# Nanobody variants against a YCII-related domain

An asparagine on one helix of the target, a YCII-related domain-containing protein from Actinomycetes, offers a binder hydrogen bonds through both its side chain and its backbone. Around it lie a hydrophobic patch, two helical glutamates and a β-strand.

Target sequence: MPQYAFLIYEKEIPVEDIPPEVMEANLAAPEKIEAMGARIVSEYPMQPGSTATTLQKGGAITDGPFIEGKETVAGVFVVECRDLDQAIAIGKLLPIMDGGIEIRPLHEM

Starting nanobody (VHH) sequence: QLQLVESGGGLVQAGGSMRLSCAASRNIADLVQGWHRQAPGKQRELVAKIFREIIIYADSVKGRFTISRDNTKNTVYLQMNSLKVEDTAVYYCAARPGMMYIRYWGQGTQVTVSS

In silico complex, binder last:
Amino acid sequence: MPQYAFLIYEKEIPVEDIPPEVMEANLAAPEKIEAMGARIVSEYPMQPGSTATTLQKGGAITDGPFIEGKETVAGVFVVECRDLDQAIAIGKLLPIMDGGIEIRPLHEM
Amino acid sequence: QLQLVESGGGLVQAGGSMRLSCAASRNIADLVQGWHRQAPGKQRELVAKIFREIIIYADSVKGRFTISRDNTKNTVYLQMNSLKVEDTAVYYCAARPGMMYIRYWGQGTQVTVSS
């Protein structure tokens, strides 16, 4: 089955500030994803965008993410599922507050 | 690295009670914690989950099982009352940090309910 990267863009907020309905969606998501016949392959939560270091063409080194903004990549996880339509359905199970989820197919090796 | 160790399983007669414990290697206040079980020849299934004040039970155990936790001991519990033969399974503790989806699993503890 193909694999899709889910790039999570969010602002960091304390767990205690997360709305209850967002927490309920997060609590339910693993079982719902598995019930669709999909599998979470790997997950890489990241430290805040303020910890990023960017290297550019010409040797420039800057603090911060490559693309500046309020929402930075907060993590990435990989899902194995049938196709893009299923990947989108999985993404709709996930809570989104102020950011978004970018879904990209991985190259097959 | 999060490590989970279950204890408290064993043999019990139908109608009896048993308490399972799951000790974590770190503070559990920010963890989603749960119990799952796997009977022979069946898929692993959710039994109960807890995160902060939110608790979820599988329908098959509502009213009989209670999940709770003690943050000072980094331990989550499953109190199982009115046990049935159908509750026979290996019980696994699971945990994950909030907002993450991949779960860390304990080694499992066998619960056997005899008629």
């Amino acid at each position: 089955m193909p694999q899709y990267a889910f790039l999570i863009y969010e602002k960091e907020i304390p767990v205690e500030d997360i709305p209850p309905e967002v927490m309920e969606a997060n609590l339910a998501a693993p079982e719902k994803i598995e019930a669709m016949g999909a599998r979470i392959v790997s997950e890489y939560p990241m430290q805040p965008g303020s910890t990023a270091t960017t290297l550019q063409k010409g040797g420039a080194i800057t603090d911060g993410p490559f693309i500046e903004g309020k929402e930075t990549v907060a993590g990435v996880f990989v899902v194995e599922c049938r196709d893009l339509d299923q990947a989108i359905a999985i993404g709709k199970l996930l809570p989104i507050m102020d950011g978004g989820i970018e879904i990209r197919p991985l190259h097959e090796m | 690295q999060l490590q989970l160790v279950e204890s408290g399983g064993g043999l019990v007669q139908a109608g009896g009670s048993m308490r399972l414990s799951c000790a974590a290697s770190r503070n559990i206040a920010d963890l989603v914690q749960g119990w799952h079980r796997q009977a022979p020849g069946k898929q692993r299934e959710l039994v109960a989950k807890i995160f902060r004040e939110i608790i979820i039970y599988a329908d098959s155990v509502k009213g009989r099982f209670t999940i709770s936790r003690d943050n000072t001991k980094n331990t989550v519990y499953l109190q199982m009352n009115s046990l049935k033969v159908e509750d026979t399974a290996v019980y696994y503790c699971a945990a994950r940090p909030g907002m993450m989806y991949i779960r860390y699993w304990g080694q499992g503890t066998q619960v056997t309910v005899s008629s």

Numbering is sequential along each chain and follows no antibody scheme. However plausible, all structures and binding effects described here are computed, not measured.

In the starting complex, binder Arg96 hydrogen-bonds to that asparagine, target Asn26. Binder Phe51, in CDR2, covers the patch formed by target Val15, Met23 and Leu27. Binder Lys49 pairs with target Glu31, and binder Arg103 with target Glu31 and Glu34. In CDR3, the backbones of Tyr101 and Ile102 hydrogen-bond to Glu43 on the target strand.

All mutations are in the binder. Each mutant is built from and compared with the parent sequence, meaning the best design up to that point.

## 1. Phe51 to Tyr, Gly98 to Leu, Tyr101 to His

With Phe51 changed to Tyr, Gly98 to Leu and Tyr101 to His, the nanobody is predicted to bind better. Gly98 has no steady contact, whereas Leu98 rests against target Val15, Met23 and Asn26 and makes a backbone hydrogen bond to Asn26. Tyr51 covers the same patch as phenylalanine. His101 gives up packing with target Asn26 and Ala29 but adds a hydrogen bond to Glu43. Burying more hydrophobic surface may help, although the three effects cannot be separated. This mutant becomes the parent sequence.

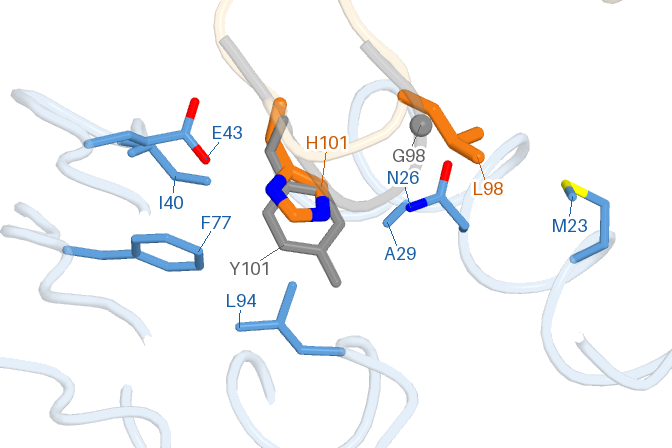
Tyr101 to His and Gly98 to Leu, with old side chains gray, new ones orange, and target residues including Met23, Asn26 and Glu43 blue. Here and below, any dashes link polar atoms that lie close in one sampled model; some don't hold up in repeat predictions, and the text doesn't count them.

## 2. Tyr51 to Arg, Arg96 to Ser, Leu98 to Ile

Mutating Tyr51 to Arg, Arg96 to Ser and Leu98 to Ile is expected to reduce affinity greatly. No reliable pose emerges, so explanations are tentative. Arginine would bring charge onto the hydrophobic patch, and serine is probably too short to reproduce the bonds to target Asn26.

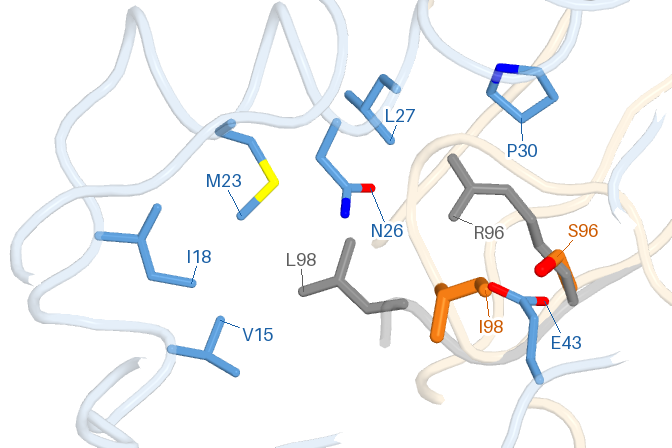
Leu98 to Ile and Arg96 to Ser, overlaid on the parent pose near target Val15, Met23 and Asn26.

## 3. Tyr51 to His, Ile56 to Asp, Arg96 to Tyr

Predicted binding is much weaker when Tyr51 becomes His, Ile56 becomes Asp and Arg96 becomes Tyr. The mutant cannot be placed with confidence. In the parent, binder Tyr51 and Ile56 both touch target Leu27, which plausibly makes a poor neighbor for more polar side chains.

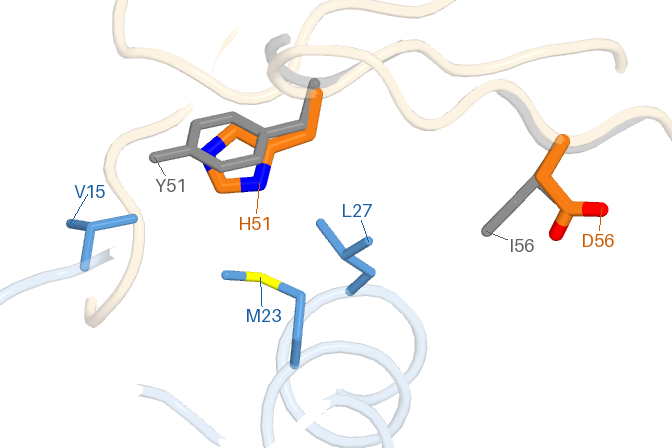
Tyr51 to His and Ile56 to Asp, overlaid on the parent pose beside target Val15, Met23 and Leu27.

## 4. Arg52 to Tyr, Ile102 to Leu

Together, Arg52 to Tyr and Ile102 to Leu are predicted to destabilize the complex severely. In the parent, binder Arg52 touches target Val15, and binder Ile102 lies along target Ile40, Ser42 and Glu43. Without a dependable mutant pose, the contacts do not explain the loss.

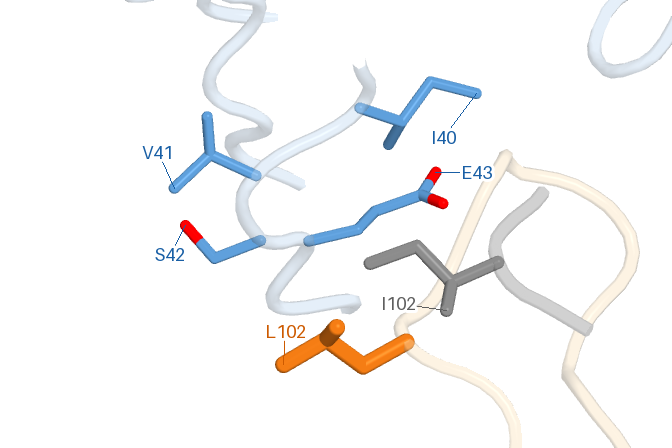
Ile102 to Leu beside target Ile40, Val41, Ser42 and Glu43.

## 5. Leu98 to Asn, His101 to Tyr, Ile102 to Met

The mutant combining Leu98 to Asn, His101 to Tyr and Ile102 to Met is predicted to bind worse. Polar Asn98 retains only target Met23 as a partner. Binder residues 101 and 102 both lose their packing with target Ile40 and their backbone bonds to Glu43, suggesting a looser hold on helix and strand alike.

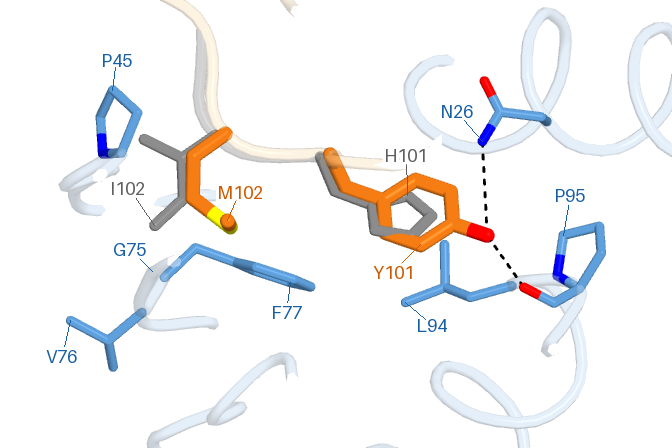
His101 to Tyr and Ile102 to Met, with the parent overlaid on the new pose near target Asn26, Phe77 and Leu94.

## 6. Met100 to Phe, Ile102 to Val

Changing Met100 to Phe and Ile102 to Val is expected to reduce affinity sharply. The pose shifts: Phe100 keeps target Pro45 and makes a backbone bond to Glu43, while Val102 has no lasting contact. Binder Arg96 loses target Pro30 and the Asn26 backbone. New packing on target Glu24, Leu27 and Ala28 apparently fails to compensate.

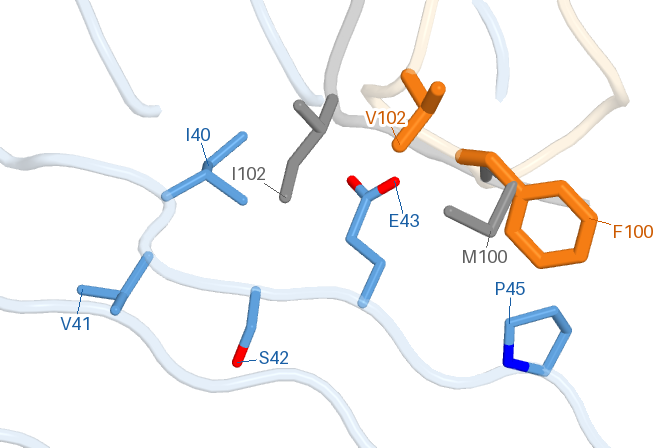
Met100 to Phe and Ile102 to Val near target Ile40, Glu43 and Pro45.

## 7. Ile56 to His, Arg96 to Trp, Ile102 to Phe

With Ile56 mutated to His, Arg96 to Trp and Ile102 to Phe, predicted binding is far weaker. The binding geometry is uncertain. Rigid rings may fit poorly where the parent meets target Leu27, Asn26 and the strand, and tryptophan has fewer hydrogen-bond donors than arginine.

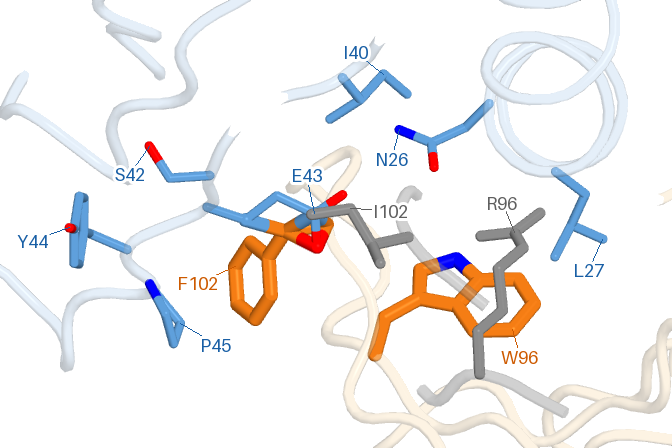
Ile102 to Phe and Arg96 to Trp near target Asn26, Ile40 and Glu43.

## 8. Ile56 to Leu, His101 to Tyr

Together, Ile56 to Leu and His101 to Tyr are expected to enhance affinity. Tyrosine gains target Asn26 and Ala29 while keeping Pro30, Ile40, Leu94 and the backbone bond to Glu43. It forgoes histidine's extra hydrogen bond and its packing with target Glu43 and Phe77. Leu56 only grazes target Leu27. The larger ring may better fill the space between helix and strand, but neither mutation is tested alone. This mutant becomes the parent sequence.

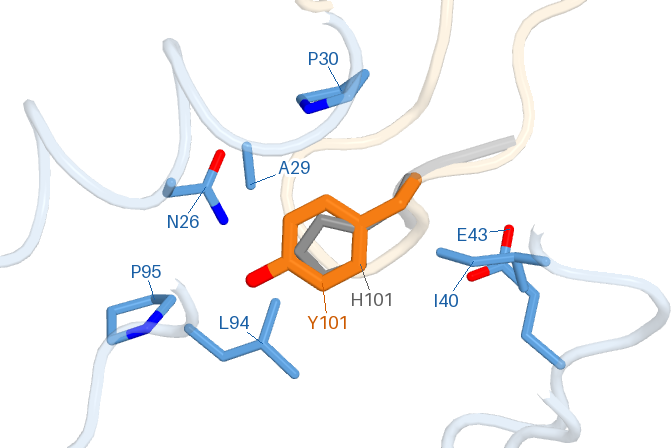
His101 to Tyr among target Asn26, Ala29, Pro30, Ile40 and Leu94.

## 9. Arg96 to Leu, Met99 to Tyr

A mutant carrying Arg96 to Leu and Met99 to Tyr is predicted to bind much worse. The leucine side chain cannot hydrogen-bond, and both bonds from position 96 to target Asn26 vanish. Binder Leu98 also leaves that asparagine. Tyr99 trades target Pro45 for packing on Asn26, probably a poor substitute for the lost polar network.

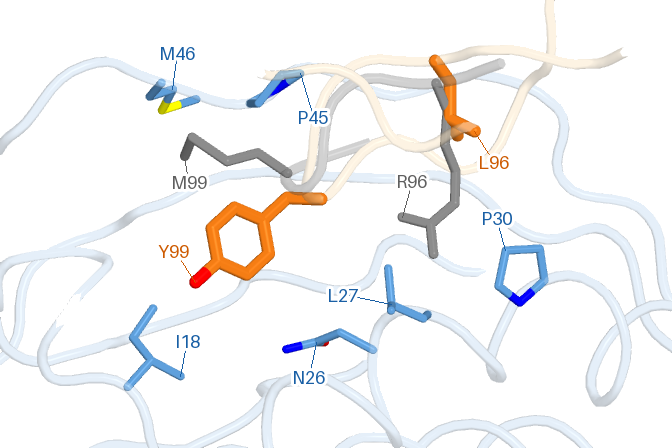
Met99 to Tyr and Arg96 to Leu near target Asn26, Pro30 and Pro45.

## 10. Leu56 to Ile, Ile102 to Leu

Leu56 to Ile with Ile102 to Leu leaves predicted binding about the same. Leu102 reproduces isoleucine's strand contacts and Ile56 settles against target Leu27, though binder Tyr101 loses target Ile40. Leucine is thus tolerated at 102 here, which casts suspicion on Arg52 to Tyr in mutant 4, albeit in a different parent. Neither mutation is carried forward.

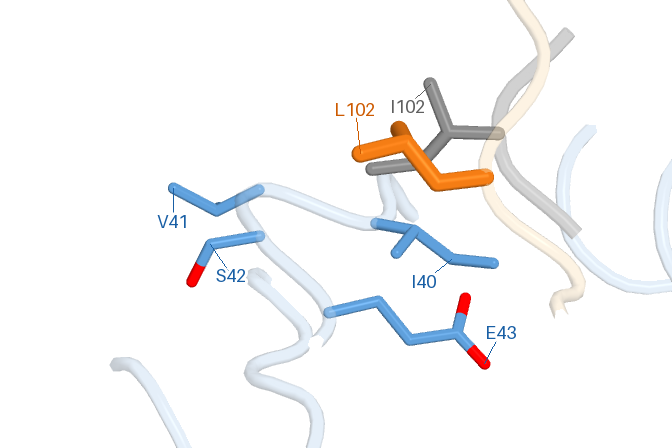
Ile102 to Leu alongside target Ile40, Ser42 and Glu43.

## 11. Arg96 to Leu, Tyr101 to Met

Pairing Arg96 to Leu with Tyr101 to Met is predicted to destabilize the complex greatly. Met101 still reaches target Pro30, Ile40 and Leu94, and adds Ile33 and Phe77. As in mutant 9, however, binder residues 96 and 98 both release target Asn26. This repeated pattern suggests that Arg96 helps hold the loop against the helix.

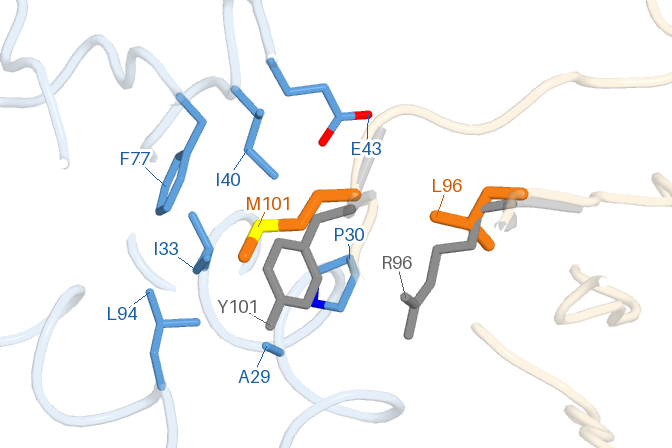
Tyr101 to Met and Arg96 to Leu with target Pro30, Ile33, Phe77 and Leu94.

## 12. Val32 to Gln, Ile102 to Ser

When Val32 becomes Gln and Ile102 becomes Ser, predicted binding is much weaker. Binder Gln32 and Tyr101 gain hydrogen bonds to target Asn26. Ser102 gains one to target Glu43 but loses all of isoleucine's packing on the strand. Polar groups must shed water to pair, so the added bonds may not repay the lost nonpolar contact.

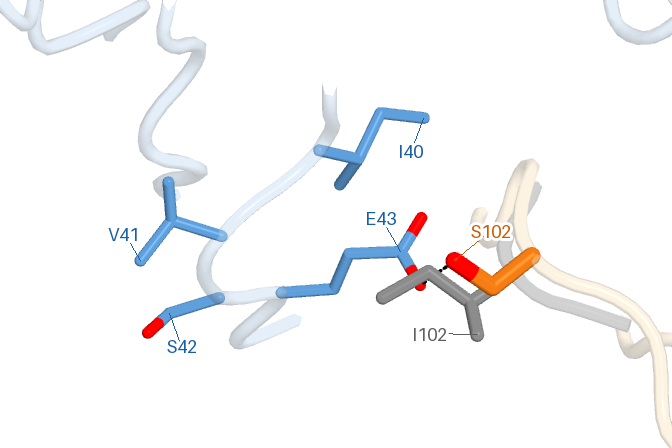
Ile102 to Ser beside target Ile40, Ser42 and Glu43.

## 13. Tyr51 to Phe, Tyr101 to Val

Mutating Tyr51 to Phe and Tyr101 to Val is expected to reduce affinity by a wide margin. Phe51 keeps the same partners. Val101 retains target Pro30, Ile40 and the backbone bond to Glu43, but no longer reaches Asn26, Ala29 or Leu94. An underfilled pocket is a plausible cause, though the hydroxyl lost at 51 may also matter.

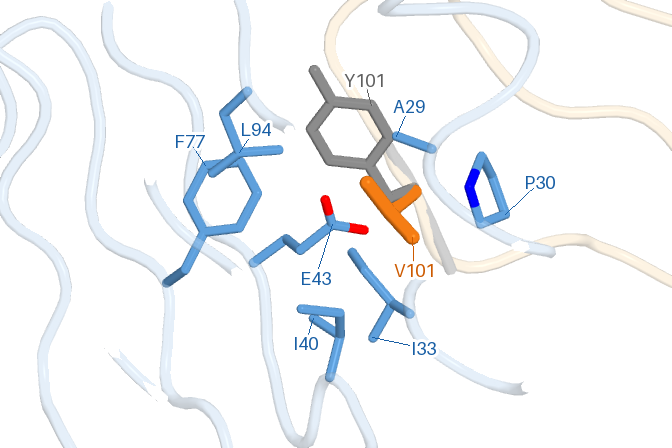
Tyr101 to Val among target Ala29, Pro30, Ile40 and Leu94.

## 14. Arg96 to His, Ile102 to Trp, Arg103 to Glu

With Arg96 changed to His, Ile102 to Trp and Arg103 to Glu, the nanobody is predicted to bind far worse. No trustworthy pose is found. Glu103 would likely turn the salt bridges with target Glu31 and Glu34 into repulsion, while the other mutations could disturb the contacts at target Asn26 and the strand.

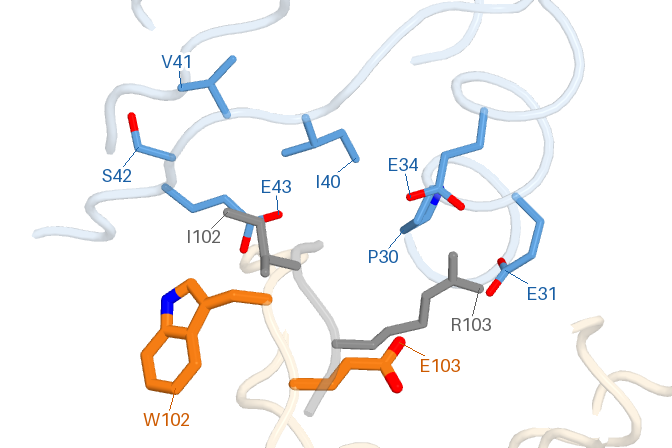
Ile102 to Trp and Arg103 to Glu near target Glu31, Glu34 and Ile40.

## 15. Gln33 to Leu, Met99 to Ser

Gln33 to Leu and Met99 to Ser are expected to have little net effect on affinity. Neither side chain at 33 steadily meets the target. Ser99 only brushes target Pro45, and binder Leu98 loses target Val15, so these contacts appear dispensable here. The parent sequence is retained.

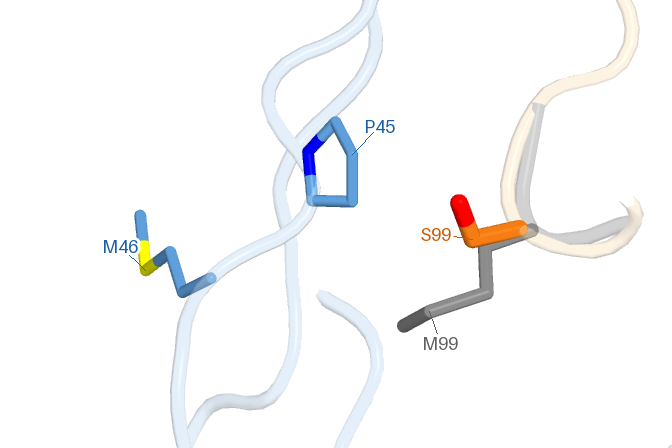
Met99 to Ser beside target Pro45 and Met46.

## 16. Gln33 to Leu, Leu56 to Ile

Predicted binding is essentially unchanged by Gln33 to Leu with Leu56 to Ile. Leu33 again has no steady partner. Ile56 makes fuller contact with target Leu27, while binder Leu46 loses target Glu31. Either aliphatic isomer seems to serve at 56, and the parent sequence stands.

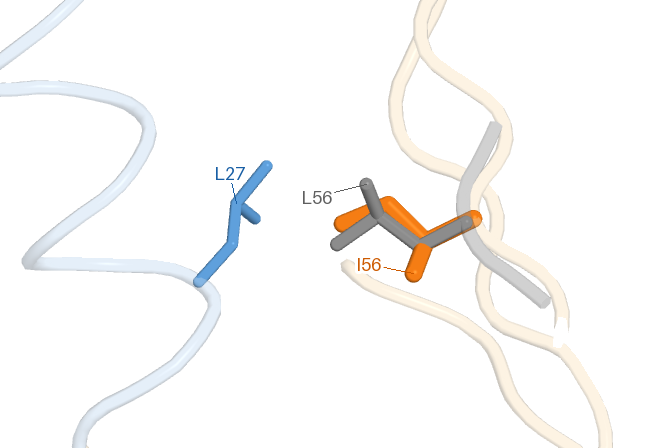
Leu56 to Ile next to target Leu27.

## 17. Lys49 to Asp, Arg96 to Thr

Changing Lys49 to Asp and Arg96 to Thr is predicted to destabilize the complex severely. The pose is unresolved. Aspartate would presumably repel target Glu31 and cannot donate lysine's hydrogen bond to the backbone of target Leu27. Threonine probably lacks the reach to bond with target Asn26.

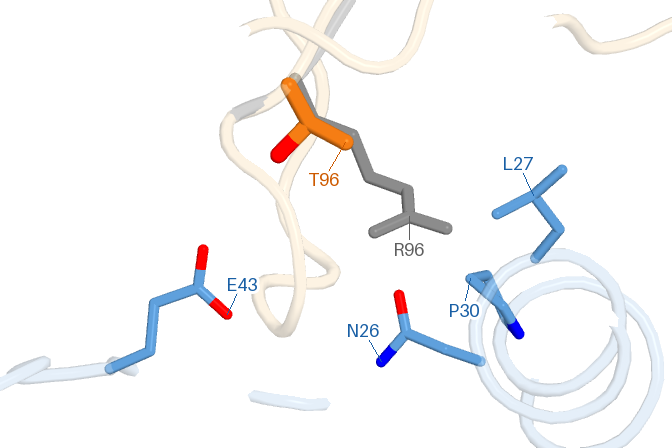
Arg96 to Thr near target Asn26, Leu27 and Pro30.

## 18. Val32 to Thr, Arg96 to Tyr, Arg103 to Leu

The combination of Val32 to Thr, Arg96 to Tyr and Arg103 to Leu is expected to reduce affinity greatly. With no convincing pose, only the parent offers clues. The mutant lacks both the arginine that engages target Asn26 and the one that pairs with the helical glutamates, and it adds a hydroxyl near target Leu27.

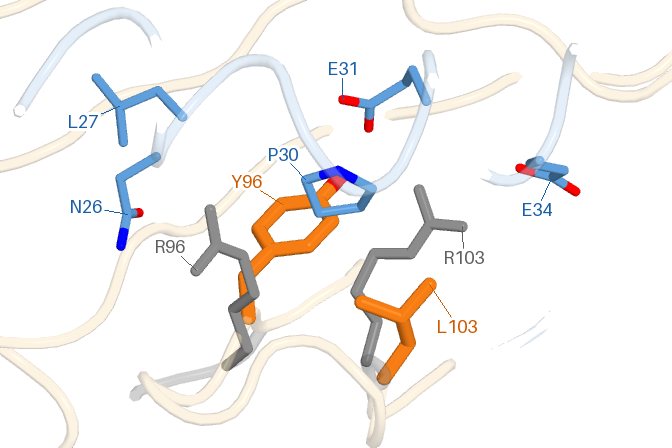
Arg103 to Leu and Arg96 to Tyr, overlaid on the parent pose near target Asn26, Glu31 and Glu34.

## 19. Leu56 to Ile, Met99 to Ser, Ile102 to Arg

A mutant with Leu56 to Ile, Met99 to Ser and Ile102 to Arg is predicted to bind about as well as the parent. Contacts at 56 and 99 hardly change. Arg102 preserves the backbone bond to target Glu43, lies against Ile40, Val41 and Glu43, and hydrogen-bonds to the backbones of Ile40 and Val41. Its long aliphatic stem may stand in for isoleucine. These mutations are not carried forward.

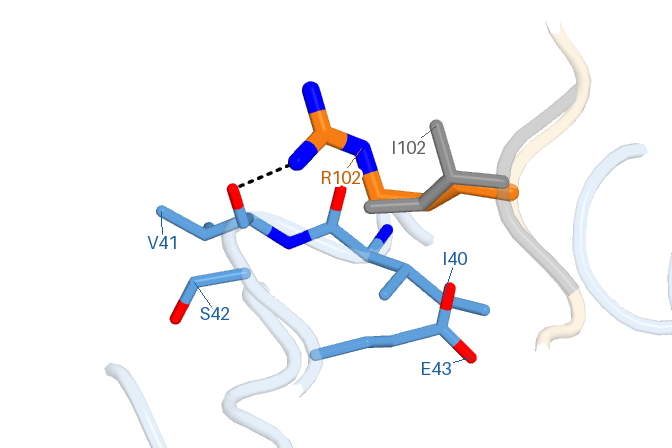
Ile102 to Arg along target Ile40, Val41, Ser42 and Glu43.

## Best design

Mutant 8 is the best overall and is predicted to bind far better than the start, although confidence in its modelled interface is only moderate. Its net mutations are Phe51 to Tyr, Ile56 to Leu and Gly98 to Leu.

Final sequence: QLQLVESGGGLVQAGGSMRLSCAASRNIADLVQGWHRQAPGKQRELVAKIYREIILYADSVKGRFTISRDNTKNTVYLQMNSLKVEDTAVYYCAARPLMMYIRYWGQGTQVTVSS

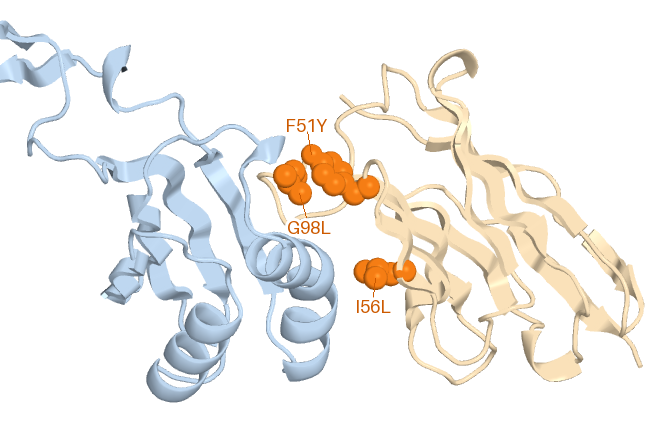
The whole final complex, with the target pale blue, the binder pale orange and side chains that differ from the start as orange spheres.

## What this target wants from a binder

Because every mutant carries several mutations, preferences at single positions are inferences. Along the helix, the predictions favor binder Arg96 and Leu98 engaging target Asn26, with Leu98 and an aromatic ring at 51 covering the hydrophobic patch. They also favor positive charges at binder positions 49 and 103, opposite the helical glutamates.

At the strand, they favor backbone bonds from binder residues 101 and 102 to target Glu43. Tyrosine suits 101, while 102 appears to need a side chain that packs along the strand, as isoleucine, leucine and arginine can. Binder positions 33 and 99 seem more permissive, and 56 accepts leucine or isoleucine.

The predictions argue against acidic residues at 49, 56 or 103, short side chains at 101 or 102, and aromatic rings at 102. Most consistently, they disfavor replacing binder Arg96: every mutant that lacks it is predicted to bind far worse.